The target is the small oxygenase component of salicylate 5-hydroxylase from Pseudomonadota.

Target sequence: MTTYRIDVEVRFEIEDLYAEYADVLDTEELERWPKLFVADAFYDVIPRENYERDMPLAIMRCESRAMMQDRVRAIRETLMFEPRFLRHLISSIRITANGSDEFDVTANYAVLETLSDEMTKVLNAGRYVDKLVREDGKLRFKQKRCVYDSSVVPNSLVYPI

Starting minibinder sequence: GITKEELMKLLQERALDIQQIIIDGYRVYIFSSNPEEVLDFLRENGVDAEKSDPNIIIVELER

The predicted pose of the binder on its target:
Amino acid sequence: MTTYRIDVEVRFEIEDLYAEYADVLDTEELERWPKLFVADAFYDVIPRENYERDMPLAIMRCESRAMMQDRVRAIRETLMFEPRFLRHLISSIRITANGSDEFDVTANYAVLETLSDEMTKVLNAGRYVDKLVREDGKLRFKQKRCVYDSSVVPNSLVYPI
Amino acid sequence: GITKEELMKLLQERALDIQQIIIDGYRVYIFSSNPEEVLDFLRENGVDAEKSDPNIIIVELER
């Protein structure tokens, strides 16, 4: 493992993946979200306390791309959403290579939410703790853990973070 | 009744198959591939819970 061996082109490729991730979610093109992951990927949205204590309870948990696809279908079919604007701000991307085709990535995130006639507020903020792999020449998430900072359970957190 | 913090603490006590938790005011929707296990566990611990859909458990929080 060494961070000083990251090719500049690989770093840009990783940054582009996070930009695409934010765009997919901010435009609510949820059907594109699972396609950013490999078939056996893991995804969760977990409070920092549980993450640090290695406790599994999360407010969203998918253990495969297929489960992510099912979650998108459930969101589309079973829930009514108030119109809102979401904005993912992703920064402070740190990368560690684990061989030639696997990367550990951490990043800070804040998701802003704006409802009609309301001021913009922070919906959720924390750290991504991610694993990326190259699949068929393209980087995809093998793992994404959205470790959020609040000890308070988020209200109405329906969409992926 | 139960508060959302008490509910979350209770749900951590057993390795339940929970896929998503959505809180909407005083109502909590728990999505699970094994909802009967979740329902039984909650009822064993004195929490009123209902099955709403094949994979959804609903809990009403105290006001």

Nothing here was measured; all structures and outcomes are computed predictions.

## Step 1: I21N

Binder I21, in the first strand, pairs backbone to backbone with target I59. Under I21N, predicted binding is far worse, and the starting design remains the parent. The variant has no reliable placement on the target. Asparagine is polar and a poorer strand former, so it may undermine the pairing.

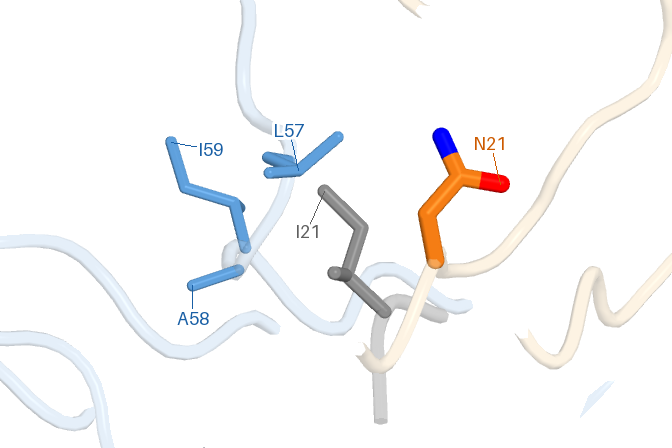
I21N near target L57, A58 and I59, with the old side chain gray, the new one orange and target residues blue. Throughout, dashed lines are the polar contacts of just the one model drawn; some don't hold up in repeat predictions, and the text doesn't count them.

## Step 2: K4Q and I23M

In the binder's first helix, K4 hydrogen-bonds to the backbone of target V153, while strand residue I23 touches target V153 and N155 and pairs with S156. After K4Q and I23M, the binder is predicted to bind far tighter and becomes the parent.

Q4 keeps the hydrogen bond and adds packing against target V152 and V153. M23 retains the V153 contact and strand pairing. Binder I21 now rests against target I59, and binder G25 makes a backbone hydrogen bond to target N155. The binder may sit more snugly along this loop, though neither substitution can be credited alone.

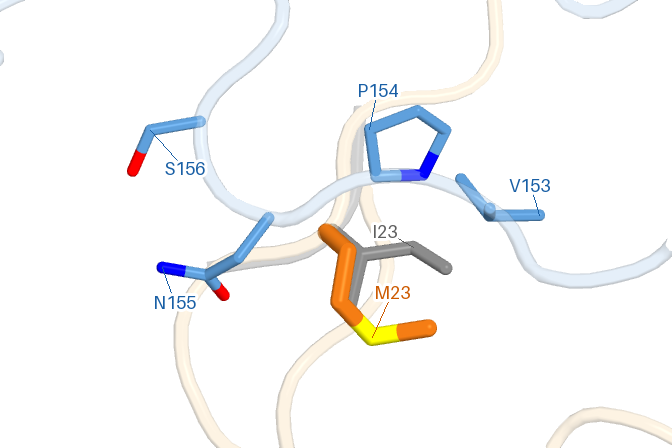
I23M beside target V153, P154, N155 and S156.

## Step 3: L16K

Binder L16, in the first helix, has no consistent target contact. The L16K form is predicted to grip the target more tightly and is carried forward. K16 only grazes target R61 and E63, while binder A15 gains packing against target P56 and L57. A polar residue may suit this charged edge and let the helix settle closer.

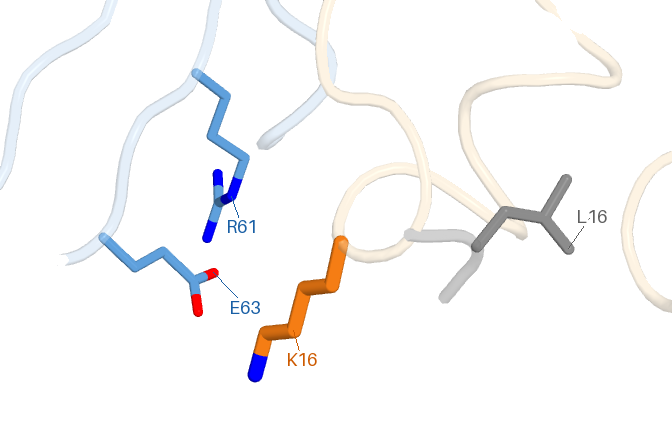
L16K near target R61 and E63, with the old binder overlaid on the new pose.

## Step 4: L11M and I18T

Binder L11, in the helix, and I18, in the following loop, both lean on target L57. Under L11M and I18T, modelled binding is worse, so the parent stays. Both new residues still reach L57. The smaller, more polar threonine or the more flexible methionine may cover it less well.

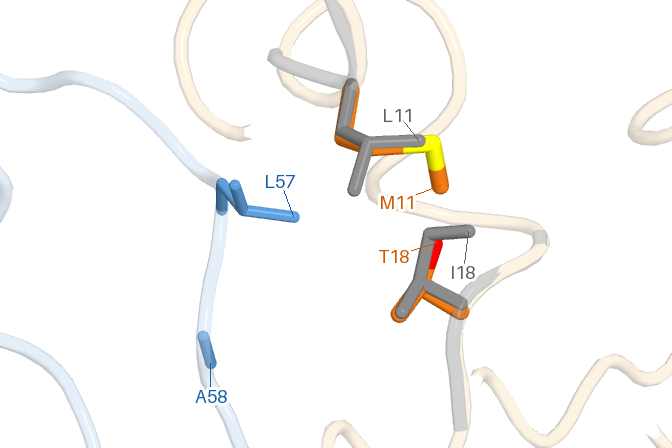
I18T and L11M around target L57 and A58.

## Step 5: Q20N

Binder Q20 lies against target R71 and hydrogen-bonds to it and to the backbones of target L157 and V158. After Q20N, the binder is expected to bind far more loosely, and the substitution is dropped. N20 bonds to target R71 and the I59 backbone but loses L157 and V158. One methylene shorter, it probably cannot span the same gap.

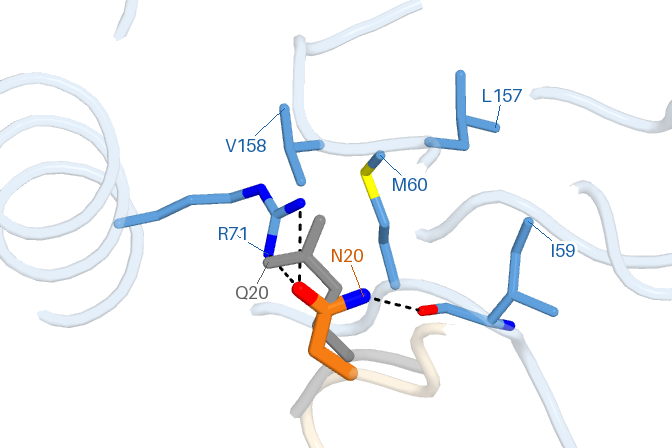
Q20N among target I59, R71, L157 and V158.

## Step 6: Q19E

Binder Q19 pairs with the backbone of target R61 and hydrogen-bonds to target R71. The Q19E form is predicted to grip about as tightly, leaving the parent in place. E19 keeps the pairing, touches target M67 and forms a salt bridge with R71. The cost of stripping water from the charge may cancel the gain.

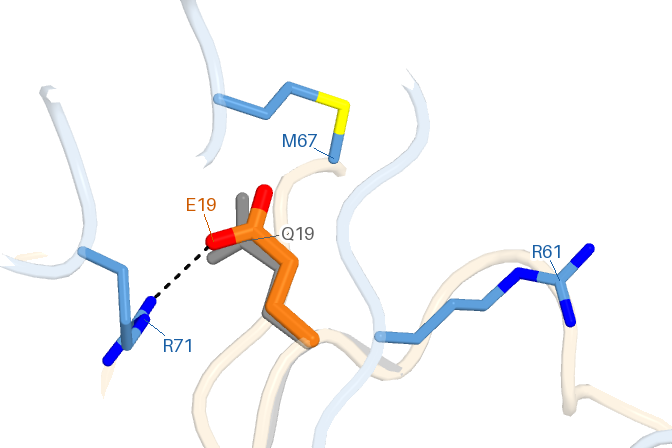
Q19E with target R61, M67 and R71.

## Step 7: L11Y and M23I

Binder L11 contacts target L57, and the parent's M23 touches target V153 and N155 while pairing with S156. Under L11Y and M23I, computed binding is far worse, and neither is kept. No dependable bound arrangement emerges. Because the starting design accommodates I23, crowding by tyrosine is plausible, but losing methionine may also matter.

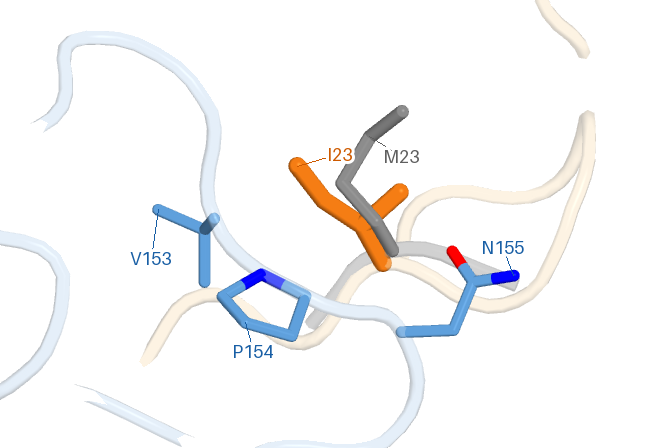
M23I beside target V153, P154 and N155.

## Step 8: I22T and M23Y

Binder I22 sits against target L79 and F81, and binder M23 lies along the target's V153 to S156 stretch. After I22T and M23Y, the binder is predicted to bind much more loosely, so the parent stands. T22 touches target V158 instead, and Y23 keeps V153 but loses the S156 pairing. Reduced hydrophobic contact and a bulky ring may together unseat this end of the strand.

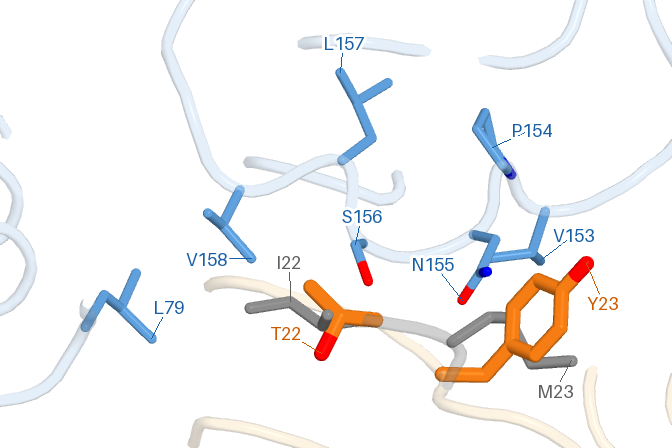
M23Y and I22T near target L79, V153, S156 and V158.

## Step 9: Q4M and Q19F

Binder Q4 touches target V153 and bonds to its backbone; binder Q19 bonds to target R61 and R71. The form carrying Q4M and Q19F has a far weaker predicted grip and is set aside. M4 keeps only the packing. F19 retains the R61 pairing and meets target M67 but loses R71, and binder Q20 lets go of target L157 and V158. Disruption of this polar network is the likely cause.

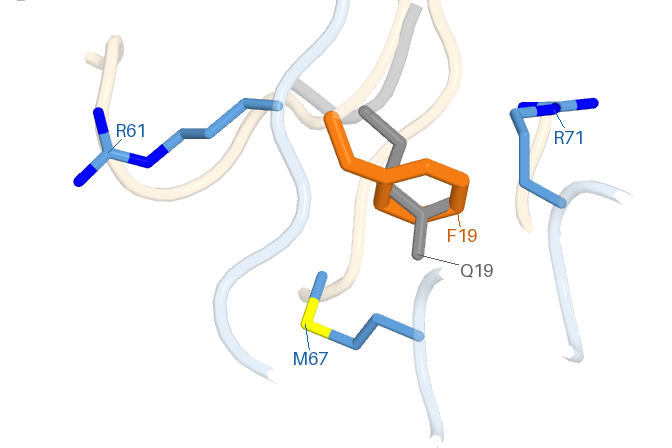
Q19F with target R61, M67 and R71.

## Step 10: Q12V and D24H

Binder Q12, in the helix, touches target M55 and L57 and bonds to the L57 backbone; strand residue D24 only brushes target N155. Under Q12V and D24H, predicted binding is worse, and both are discarded. V12 keeps just the L57 packing, while H24 skims target N155 and S156. Valine's short reach and poor fit in helices may be responsible, though H24 could contribute.

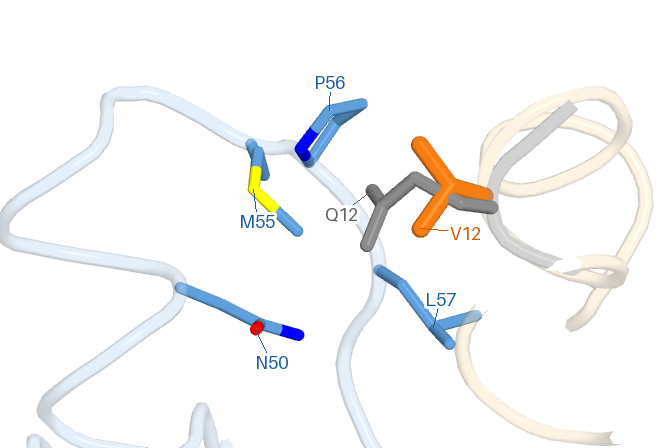
Q12V near target N50, M55, P56 and L57.

## Step 11: G25N

Binder G25, in a loop, makes a backbone hydrogen bond to target N155. After G25N, the binder is expected to bind much as before, and the parent is retained. N25 makes the same bond, which presumably needs no particular side chain.

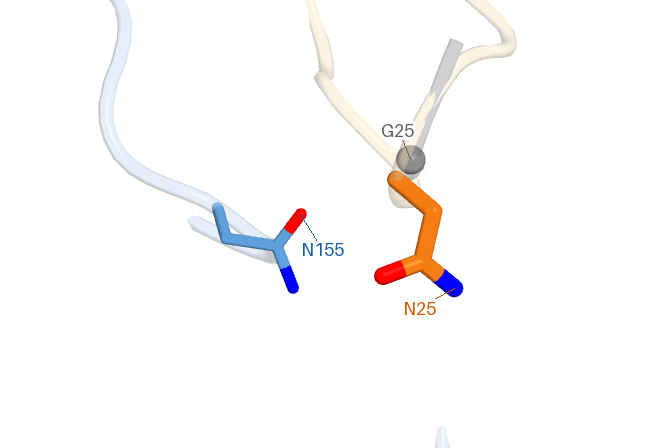
G25N beside target N155.

## Step 12: I18W and G25M

Binder I18 rests on target L57, and binder G25 bonds to target N155. The form with I18W and G25M is predicted to grip far less tightly and is not kept. Its position on the target is uncertain. Since position 25 tolerates asparagine, tryptophan's bulk is the likelier culprit, although methionine is not tested alone.

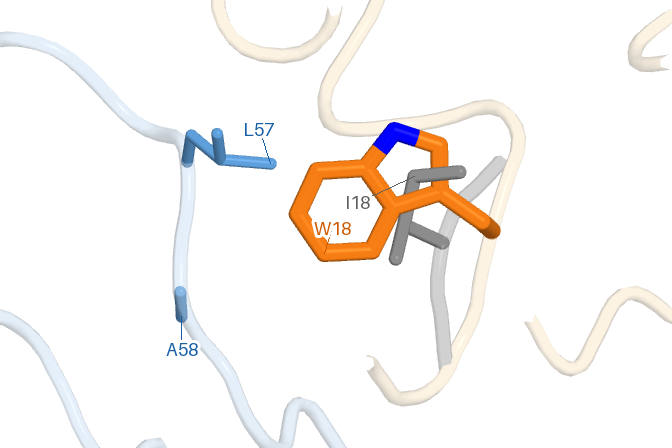
I18W near target L57 and A58, with the variant overlaid on the parent's pose.

## Step 13: Q4I and M8Q

Binder Q4 holds target V153, and M8, a helical turn away, touches both target L57 and V153. Under Q4I and M8Q, modelled binding is worse, so the parent stays. I4 keeps the packing without the hydrogen bond. Q8 retains both contacts and bonds to the backbone of target S151, while binder Q19 loses its bond to target R71. Placing an amide between hydrophobic residues may cost more than the new bond returns, but the two substitutions are not separated.

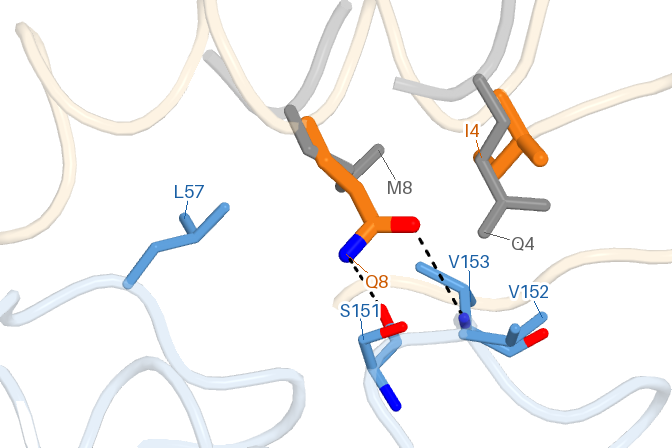
M8Q and Q4I near target L57, S151, V152 and V153.

## Step 14: I21M

Binder I21 both pairs with and presses against target I59. After I21M, the binder is predicted to bind far more loosely, and the substitution is rejected. No convincing complex emerges. With both asparagine and methionine faring badly, hydrophobicity alone seems insufficient, and isoleucine's strand-favoring, β-branched shape probably matters.

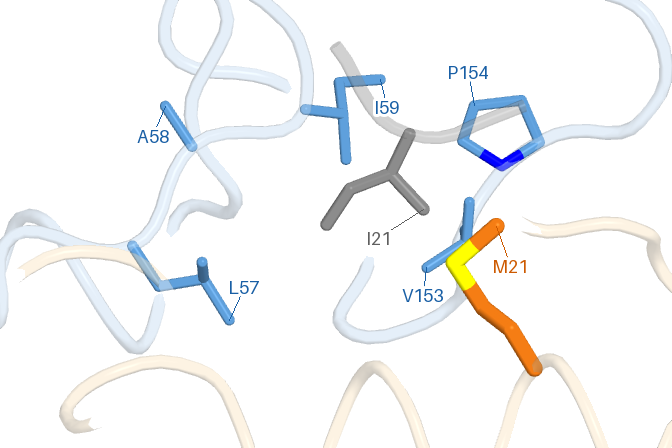
I21M near target L57, I59 and V153, with the variant overlaid on the parent's pose.

## Step 15: K16H

Binder K16 lightly contacts target R61 and E63. The K16H form is predicted to grip about as tightly, so lysine stays. H16 lies against R61 and hydrogen-bonds to it without evident benefit. This edge may simply prefer a polar residue to leucine.

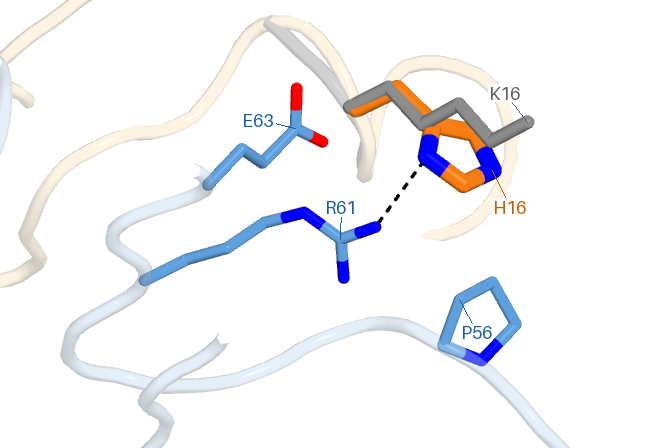
K16H near target P56, R61 and E63.

## Step 16: Q4M

Binder Q4 touches target V153 and bonds to its backbone. Under Q4M alone, predicted binding is essentially unaffected, and the parent is unchanged. M4 keeps only the packing, and binder Q20 loses its bond to target L157, so both bonds appear dispensable. This points to Q19F as the main liability in step 9.

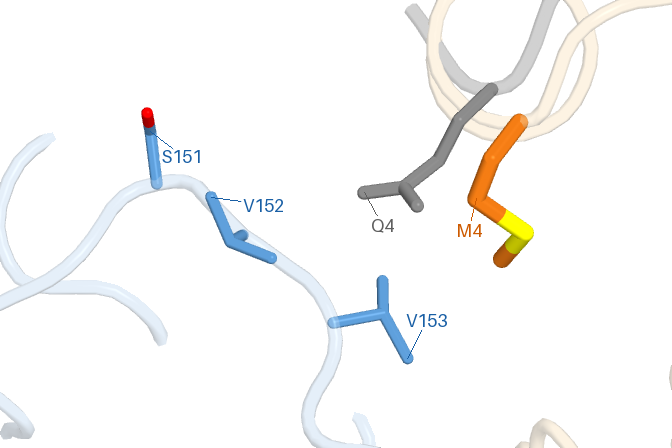
Q4M beside target S151, V152 and V153.

## What this target wants

The best design carries K4Q, I23M and L16K. It is predicted to bind far better than the starting design, with a confidently modelled interface.

Final sequence: GITQEELMKLLQERAKDIQQIIMDGYRVYIFSSNPEEVLDFLRENGVDAEKSDPNIIIVELER

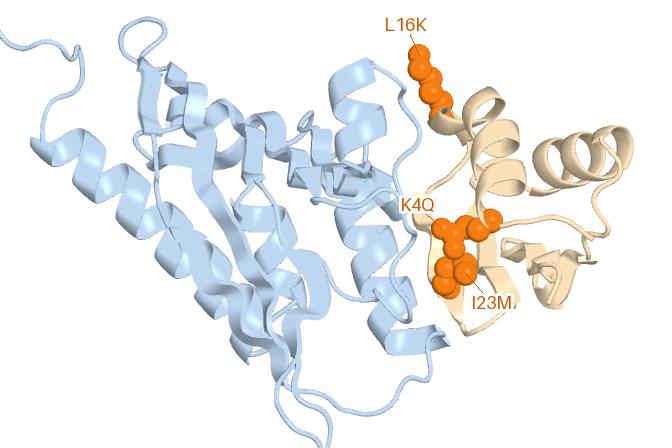
The final complex, with the target pale blue, the binder pale orange and the K4Q, L16K and I23M side chains as orange spheres.

The predictions favor a binder strand that pairs with target R61, I59 and S156. Along it, they prefer glutamine or glutamate at 19 to engage target R71, glutamine's full reach at 20 and isoleucine at 21. Paired substitutions suggest, less firmly, a hydrophobic residue at 22 against target L79 and F81, and methionine at 23.

They also favor hydrophobic cover for target L57 and V153, supplied by binder M8, L11 and I18, with Q12 bonding to the target backbone. There is more freedom at binder position 4 (glutamine or methionine), 16 (lysine or histidine) and 25 (glycine or asparagine).

The predictions argue against shortening binder Q20 or replacing I21, and probably against aromatic residues at 11, 18, 19 and 23 or polar ones at 8, 18 and 22. An extra hydrogen bond or salt bridge does not by itself ensure better predicted binding.